Side-chain requirements of a nanobody against the GIY-YIG domain of protein 019R

The target is the GIY-YIG domain of 019R, an uncharacterized protein from Invertebrate iridescent virus 6. The binder is a 120-residue nanobody, numbered sequentially along its chain rather than by an antibody scheme. All structures and effects described here are computational predictions, and none has been confirmed by experiment.

Target sequence: KIGYIYAIENNLNDEVYIGSTLRTIEERFSEHKASARRRPTCTFHKFMSLHGIEHFKIIELKKIEVNSFFELQALEESYIRDYGSLNTI

Starting nanobody sequence: EVQLVESGGGLVQAGGSLRLSCAASGFTIYRYNTYWYRQAPGKEREWVAAIRFTGSIDYADSVKGRFTISRDNSKNTVYLQMNSLKPEDTAVYYCNVQRKLSGGLKTEYWGQGTQVTVSS

Predicted structure:
Amino acid sequence: KIGYIYAIENNLNDEVYIGSTLRTIEERFSEHKASARRRPTCTFHKFMSLHGIEHFKIIELKKIEVNSFFELQALEESYIRDYGSLNTI
Amino acid sequence: EVQLVESGGGLVQAGGSLRLSCAASGFTIYRYNTYWYRQAPGKEREWVAAIRFTGSIDYADSVKGRFTISRDNSKNTVYLQMNSLKPEDTAVYYCNVQRKLSGGLKTEYWGQGTQVTVSS
């Protein structure tokens, strides 16, 4: 399986959201934007909604072949710890 | 010991070029967002350019098309290539690195600055 680790950053400040997906990062970004528009219940989606979705962009950090979903999650957790200022711990 | 050291400043005629370096030691520069700022005598420090840990690059409007920020991870160094220099680019140029961790903790370092003087 091919997984992706990505960052969503903005042009207003240095806050970053880290995530992962087994789909394209653009498909995942569309879901984040839709959630921020319609149901911003988590910290990141509230942040996107408050500051304006148009200020955000998604960037691939890592493309990796993984044997399981858990392998991708473990890698994501490491990136969250290092960079994910908008991720809840 | 953590250090940021700027170099590459100097005196240059208008229209000339300089390349500034921001060399990091004691930490890995590409895990940080790196910013160049400048401060002319009697003026407030102003932001010039950024390269983020993601690789995203942004420039202040006053330098777009003339300045290029880049990073060489093997040398742990960020560069600012300054072309088509103007007298108004005269300033002390500072390198700043920032990293915000989950939980809101922020690590920030500044260099001591390098003088750039552009004569007409």

The site on the target takes in strand residues including E9, K57, I59 and L61, a loop carrying D14, E15 and V16, and the helical stretch I80 to Y83 with the loop that follows it. In the starting complex, the binder's CDR2 lies against the strands, while CDR1 and CDR3 meet at target D82. Each mutant is built on, and compared with, the best design so far, called the template. Substitutions always refer to the binder.

Where S56I is made in CDR2, the binder's predicted affinity is preserved. Serine hydrogen-bonds to target E9, whereas isoleucine packs against target I59. The pose also shifts: binder Y30 and N33 gain contacts, while binder F53 leaves target L61 and binder R99 releases target D82. These gains and losses may cancel, and the template is unchanged.

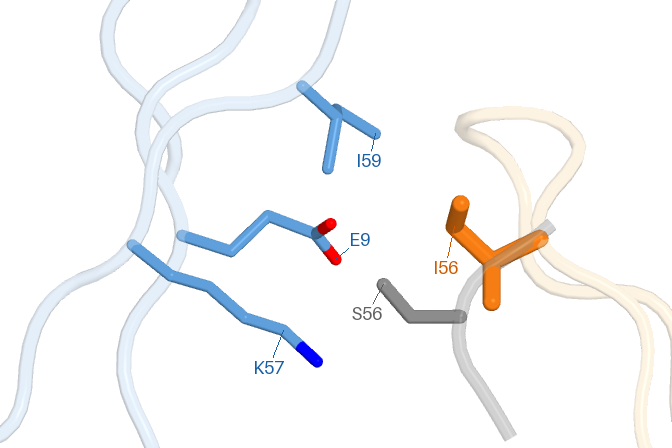
S56I beside target E9, K57 and I59, with the old side chain in gray, the new one in orange and target residues in blue. These views use one predicted model apiece and draw its polar contacts as dashes; the text counts only contacts that most of the models share.

Introducing S102P into CDR3 raises the modelled affinity for the target. Serine only grazes the end of the target helix and the following loop, but proline packs against I80, R81 and G84 there. Its ring probably supplies a compact nonpolar surface while stiffening the binder's loop. This mutant becomes the template.

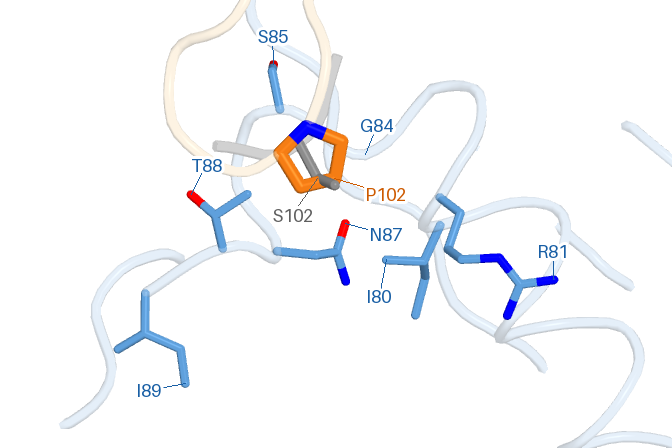
S102P with target I80, R81, G84, S85 and I89.

G103V appears severely detrimental to predicted binding. The CDR3 glycine has no lasting contact with the target, yet with valine the complex cannot be placed reliably. Lost contacts do not explain this, although the loop may need a backbone conformation that glycine adopts easily and a β-branched residue resists.

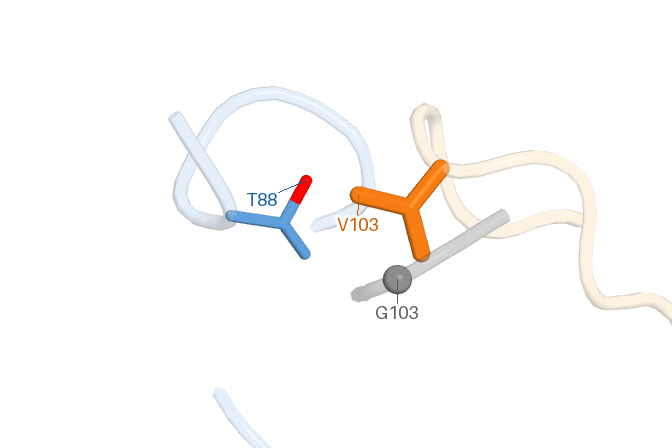
G103V overlaid on the template pose, near target T88.

For binding to the target, R99Q is predicted to be inconsequential. This CDR3 arginine forms a salt bridge with target D82 and a hydrogen bond to its backbone. Glutamine gives these up and packs against target Y83 instead, which may compensate. The template keeps arginine.

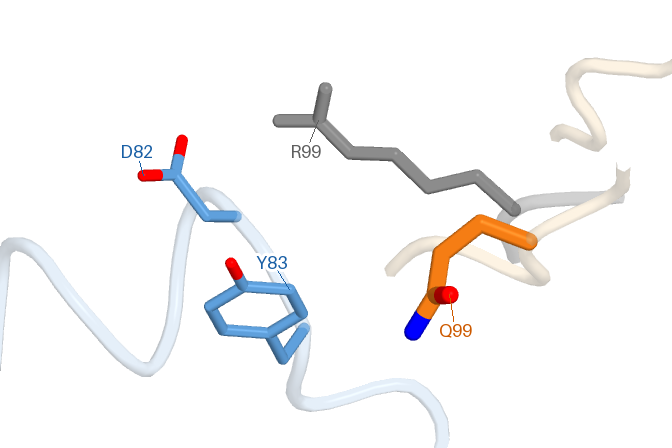
R99Q with target D82 and Y83.

The computed affinity of the L101D mutant, set against the template, comes out far behind. Leucine in CDR3 packs against target D82, whereas aspartate merely brushes target S85. The salt bridges from binder R99 to target D82 and from binder K100 to target D14 also disappear. A carboxylate placed beside an acidic target residue is probably repelled, unsettling its neighbours in the loop.

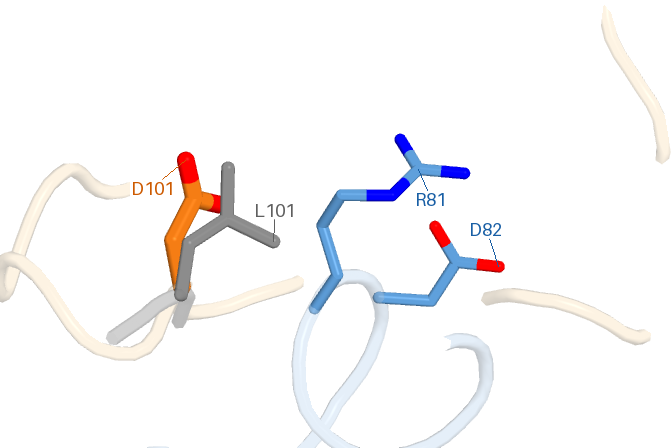
L101D with target R81 and D82.

Should R99M be made, recognition of the target is expected to deteriorate. Methionine loses the bonds to target D82 and, unlike glutamine, finds no stable replacement. Binder R31 gains a backbone hydrogen bond with target Y83, but binder L101 and P102 lose packing against the target. Position 99 thus seems able to do without a charge, provided that it still engages the target.

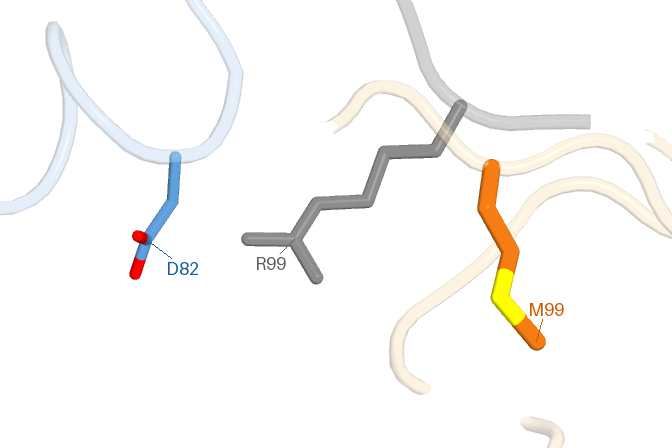
R99M beside target D82.

Where S56A is made, predicted affinity slips. In the current template, the serine hydrogen-bonds to both E9 and K57 of the target, and alanine hardly reaches either. The likely cost is the missing hydroxyl, this time without the new contacts that accompany isoleucine.

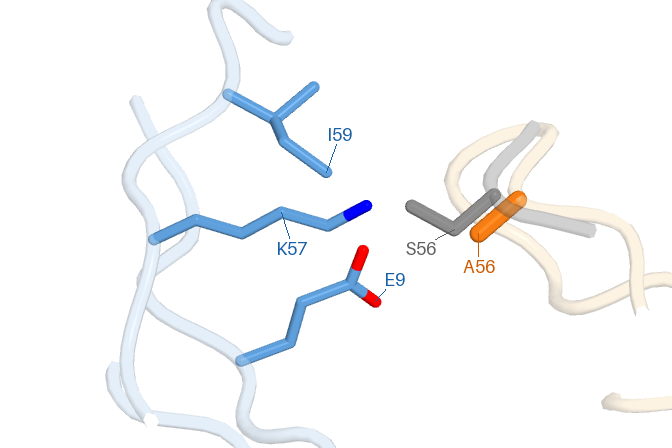
S56A with target E9, K57 and I59.

Introducing F53Y/K100Q greatly lowers the modelled affinity, and no dependable binding orientation emerges. In the template, CDR2 residue F53 packs against target V16, L61 and Y83, while CDR3 residue K100 forms salt bridges with target D14 and E15. The mutant adds a hydroxyl at a largely hydrophobic patch and removes a charge from beside an acidic loop. Either change could be responsible.

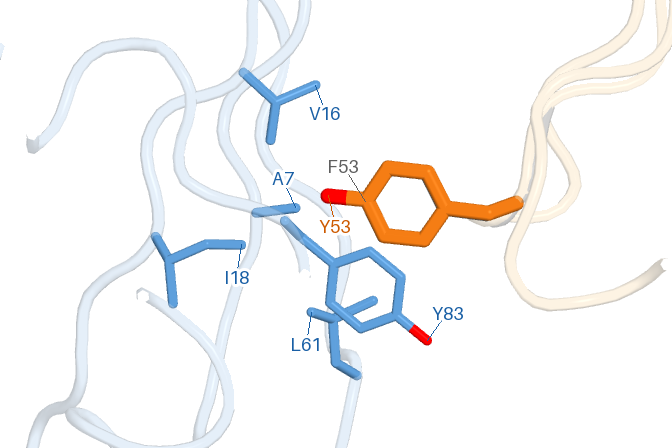
F53Y overlaid on the template pose, among target A7, V16, I18, L61 and Y83.

G103F appears detrimental to predicted binding. Phenylalanine reaches target I89, a contact that glycine lacks, but the adjacent binder P102 loses its packing against target I80. Taken with the valine mutant, this suggests that glycine is useful for the loop shape it permits.

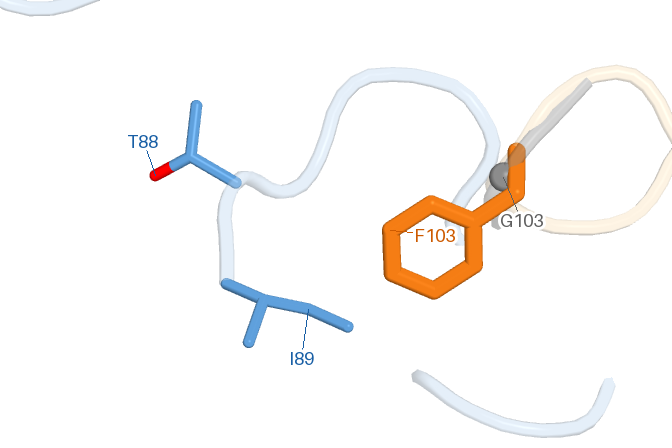
G103F with target T88 and I89.

For binding to the target, R52N/R99Y is predicted to be very harmful, leaving the binder without a well-defined position. In the template, CDR2 residue R52 only skims target E9, while R99 bonds to target D82. Removing two positive charges that face an acidic surface could matter, as could the bulk of tyrosine, but the substitutions cannot be judged separately.

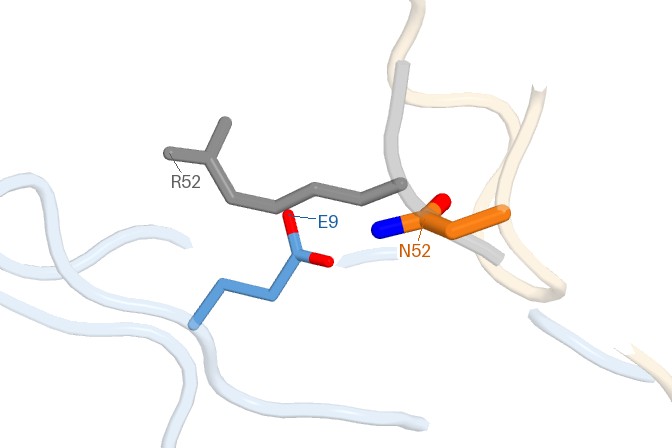
R52N beside target E9.

The computed affinity of the S56T mutant comes out ahead of the template's. Threonine retains the serine's hydrogen bonds to target E9 and K57 and also packs against both residues. Its extra methyl group presumably improves the fit without sacrificing the hydroxyl. This mutant becomes the template.

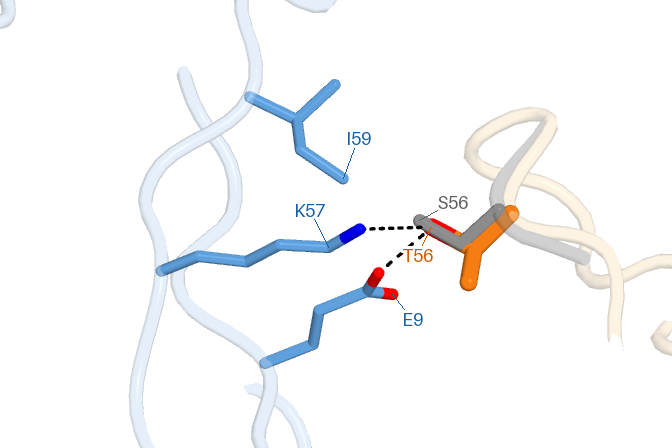
S56T with target E9, K57 and I59.

Should F53V/P102A be made, recognition of the target is expected to deteriorate sharply, and the model offers no trustworthy complex. Both substitutions shrink a packing residue: F53 rests on target V16, L61 and Y83, and P102 on target I80, R81, G84 and I89. The smaller side chains probably leave these surfaces poorly covered, though the share of each is unknown.

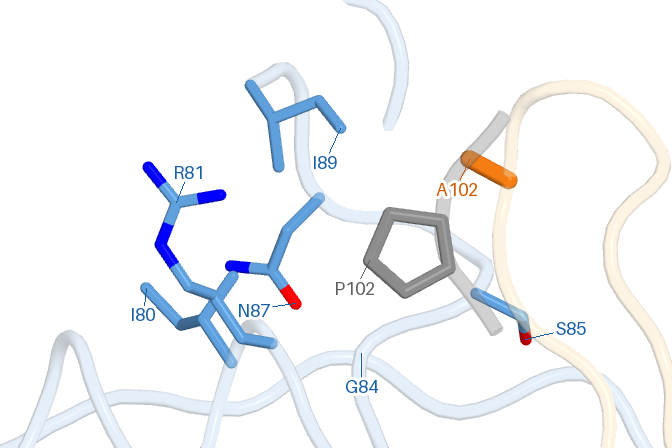
P102A overlaid on the template pose, with target I80, R81, G84 and I89.

Where R31N/T54N is made, predicted affinity falls steeply and the binder's placement becomes uncertain. In the template, CDR1 residue R31 forms a salt bridge with target D82 and packs against target Y83, while CDR2 residue T54 hydrogen-bonds to target E9 and packs against it and I59. Asparagine has neither the arginine's charge and reach nor the threonine's methyl group, so either loss may contribute.

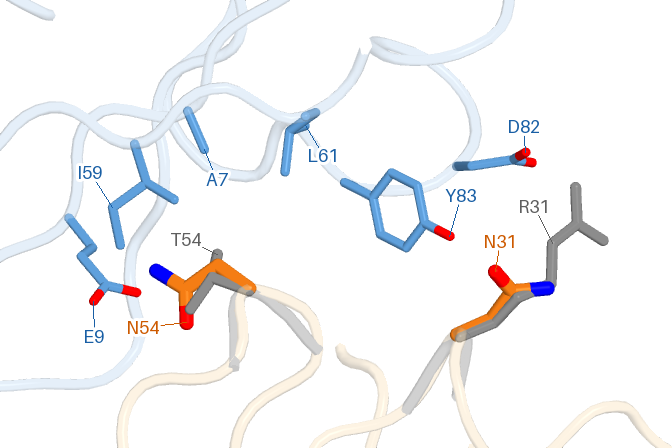
R31N/T54N overlaid on the template pose, with target E9, I59, D82 and Y83.

Introducing R31K/Q98R raises the modelled affinity for the target. Lysine preserves the salt bridge to target D82 and the packing against target Y83. In CDR3, the glutamine scarcely meets target D14, whereas arginine forms a salt bridge with it. Binder R52 trades a salt bridge with target E9 for a hydrogen bond to the backbone of target N13, and binder T56 loses its bond to target K57. The new charge pair is a plausible source of the gain, but it is not tested alone. Both substitutions enter the template.

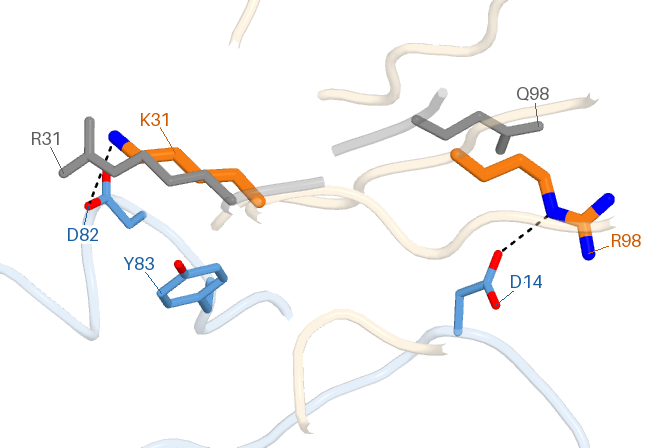
R31K/Q98R with target D14, D82 and Y83.

The reversion T56S appears inconsequential for predicted binding. Serine keeps the hydrogen bond to target E9 and exchanges threonine's packing on that residue for a bond to target K57. The methyl group's earlier advantage therefore seems to depend on the surrounding design. Threonine stays in the template.

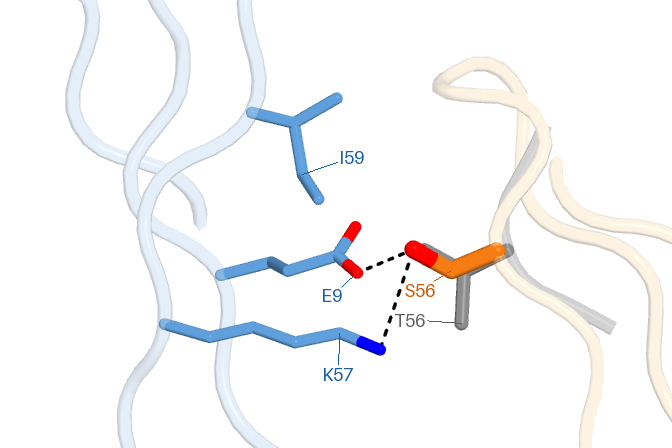
T56S with target E9, K57 and I59.

For binding to the target, L101T/P102T is predicted to be harmful. T101 still packs against target D82. T102 hydrogen-bonds to the backbone of target I80 and G84 and packs against I80 and I89, but gives up proline's packing on R81 and G84. Binder K100 also moves its packing from target D14 to S85. The new hydrogen bonds may not repay the loss of proline's rigidity and leucine's nonpolar bulk.

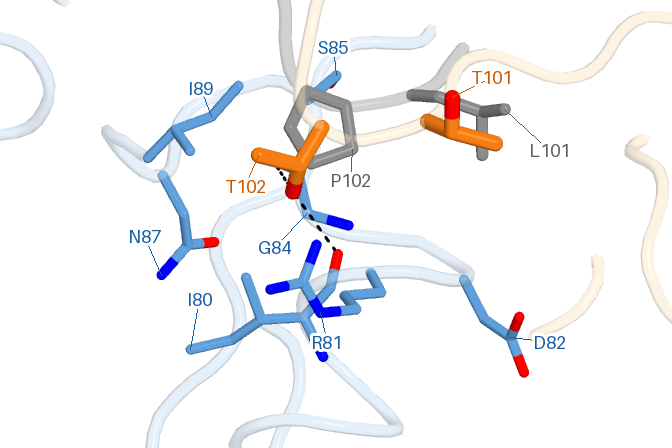
L101T/P102T with target I80, R81, D82, G84 and I89.

The computed affinity of the K31R/P102G mutant comes out far behind that of the template. Arginine keeps the salt bridge to target D82 but lacks the lysine's packing on target Y83. Glycine replaces proline's packing with a backbone-to-backbone hydrogen bond to target R81, and binder K100 again shifts from target D14 to S85. Since earlier templates carry R31, the flexible glycine is the likelier cause, although its effect is not isolated.

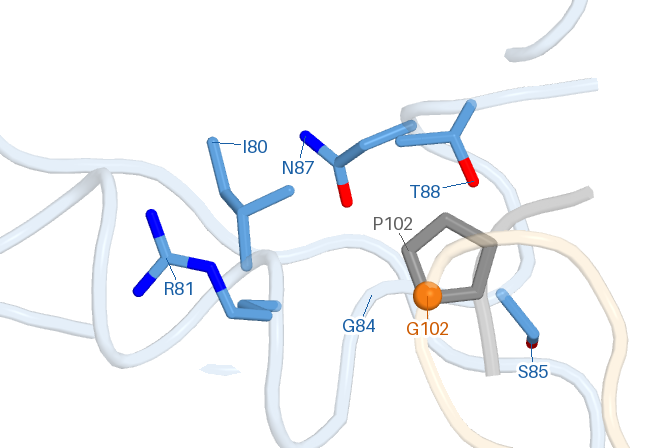
P102G with target I80, R81, G84 and S85.

Should K100S/T107V be made in CDR3, recognition of the target is expected to improve. Serine keeps the lysine's packing against target D14 but loses its salt bridge to target E15, which now pairs with binder K106. Neither threonine nor valine at 107 touches the target consistently. The loop may settle better with this change of partners, but the contacts do not show which substitution is responsible. Both are carried forward.

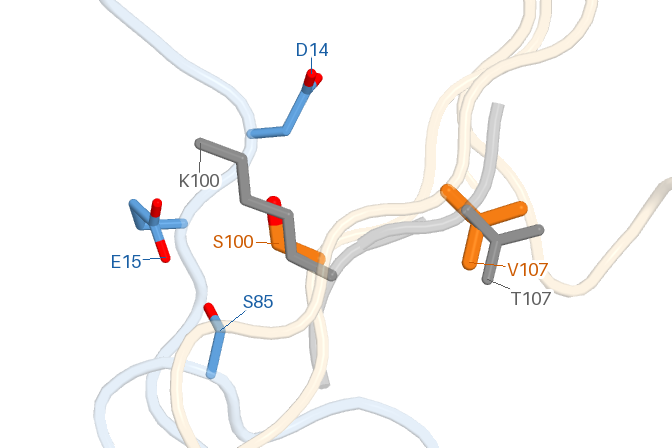
K100S/T107V with target D14, E15 and S85.

Where T56F is made, predicted affinity slips. Phenylalanine packs against target K57, and binder S100 gains packing on target E15, but the hydrogen bond from position 56 to target E9 is lost. An aromatic ring seems a poor exchange for a small hydroxyl group beside these charged residues, and the template retains threonine.

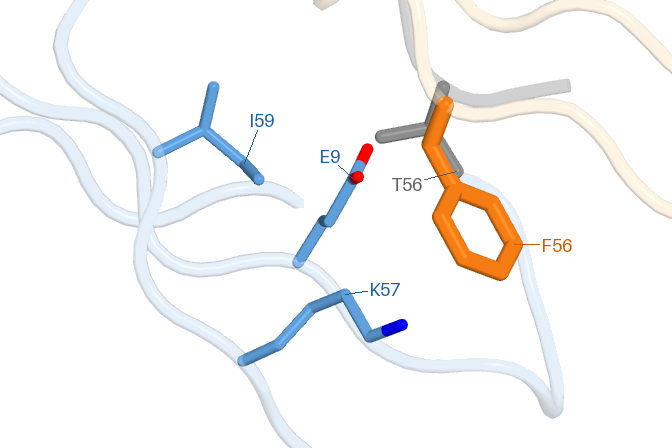
T56F with target E9, K57 and I59.

The best design overall carries R31K/S56T/Q98R/K100S/S102P/T107V. Its predicted binding is much better than that of the starting nanobody, and its interface is modelled with confidence.

Final nanobody sequence: EVQLVESGGGLVQAGGSLRLSCAASGFTIYKYNTYWYRQAPGKEREWVAAIRFTGTIDYADSVKGRFTISRDNSKNTVYLQMNSLKPEDTAVYYCNVRRSLPGGLKVEYWGQGTQVTVSS

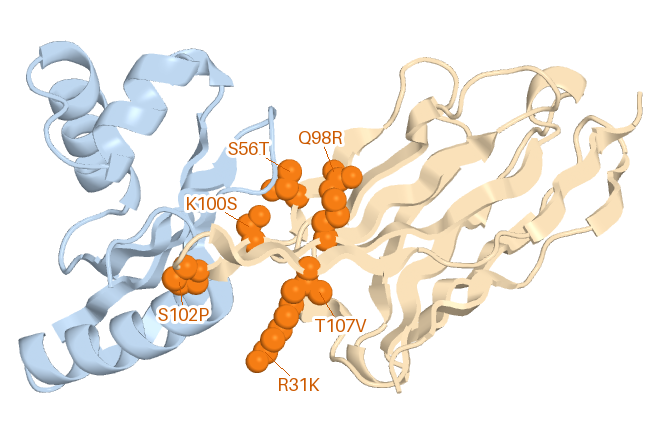
The final complex, with the target in pale blue, the binder in pale orange and side chains that differ from the start as orange spheres.

Against this target, the predictions favor a binder that meets the acidic residues with positive charges and hydrogen-bond donors. Binder K31 and R99 pair with target D82, R98 with target D14, and K106 with target E15. Binder N33 and Y35 add hydrogen bonds to D14, and R52 bonds to the target backbone at N10 and N13. Not every charge is needed, since glutamine is tolerated at 99 and the best design has serine at 100. Beside target E9, small hydroxyl-bearing side chains are favored, with threonine at 54 and threonine or serine at 56.

For packing, the predictions favor phenylalanine at 53 against target V16, L61 and Y83, leucine at 101 against target D82, and proline at 102 against the end of the target helix, followed by glycine at 103. The support for F53 and T54 rests on their contacts and on double mutants only. The changes to avoid are aspartate at 101, methionine at 99, alanine or phenylalanine at 56, and valine or phenylalanine at 103. Replacing P102 also looks risky, as every double mutant that removes it is predicted to bind less well.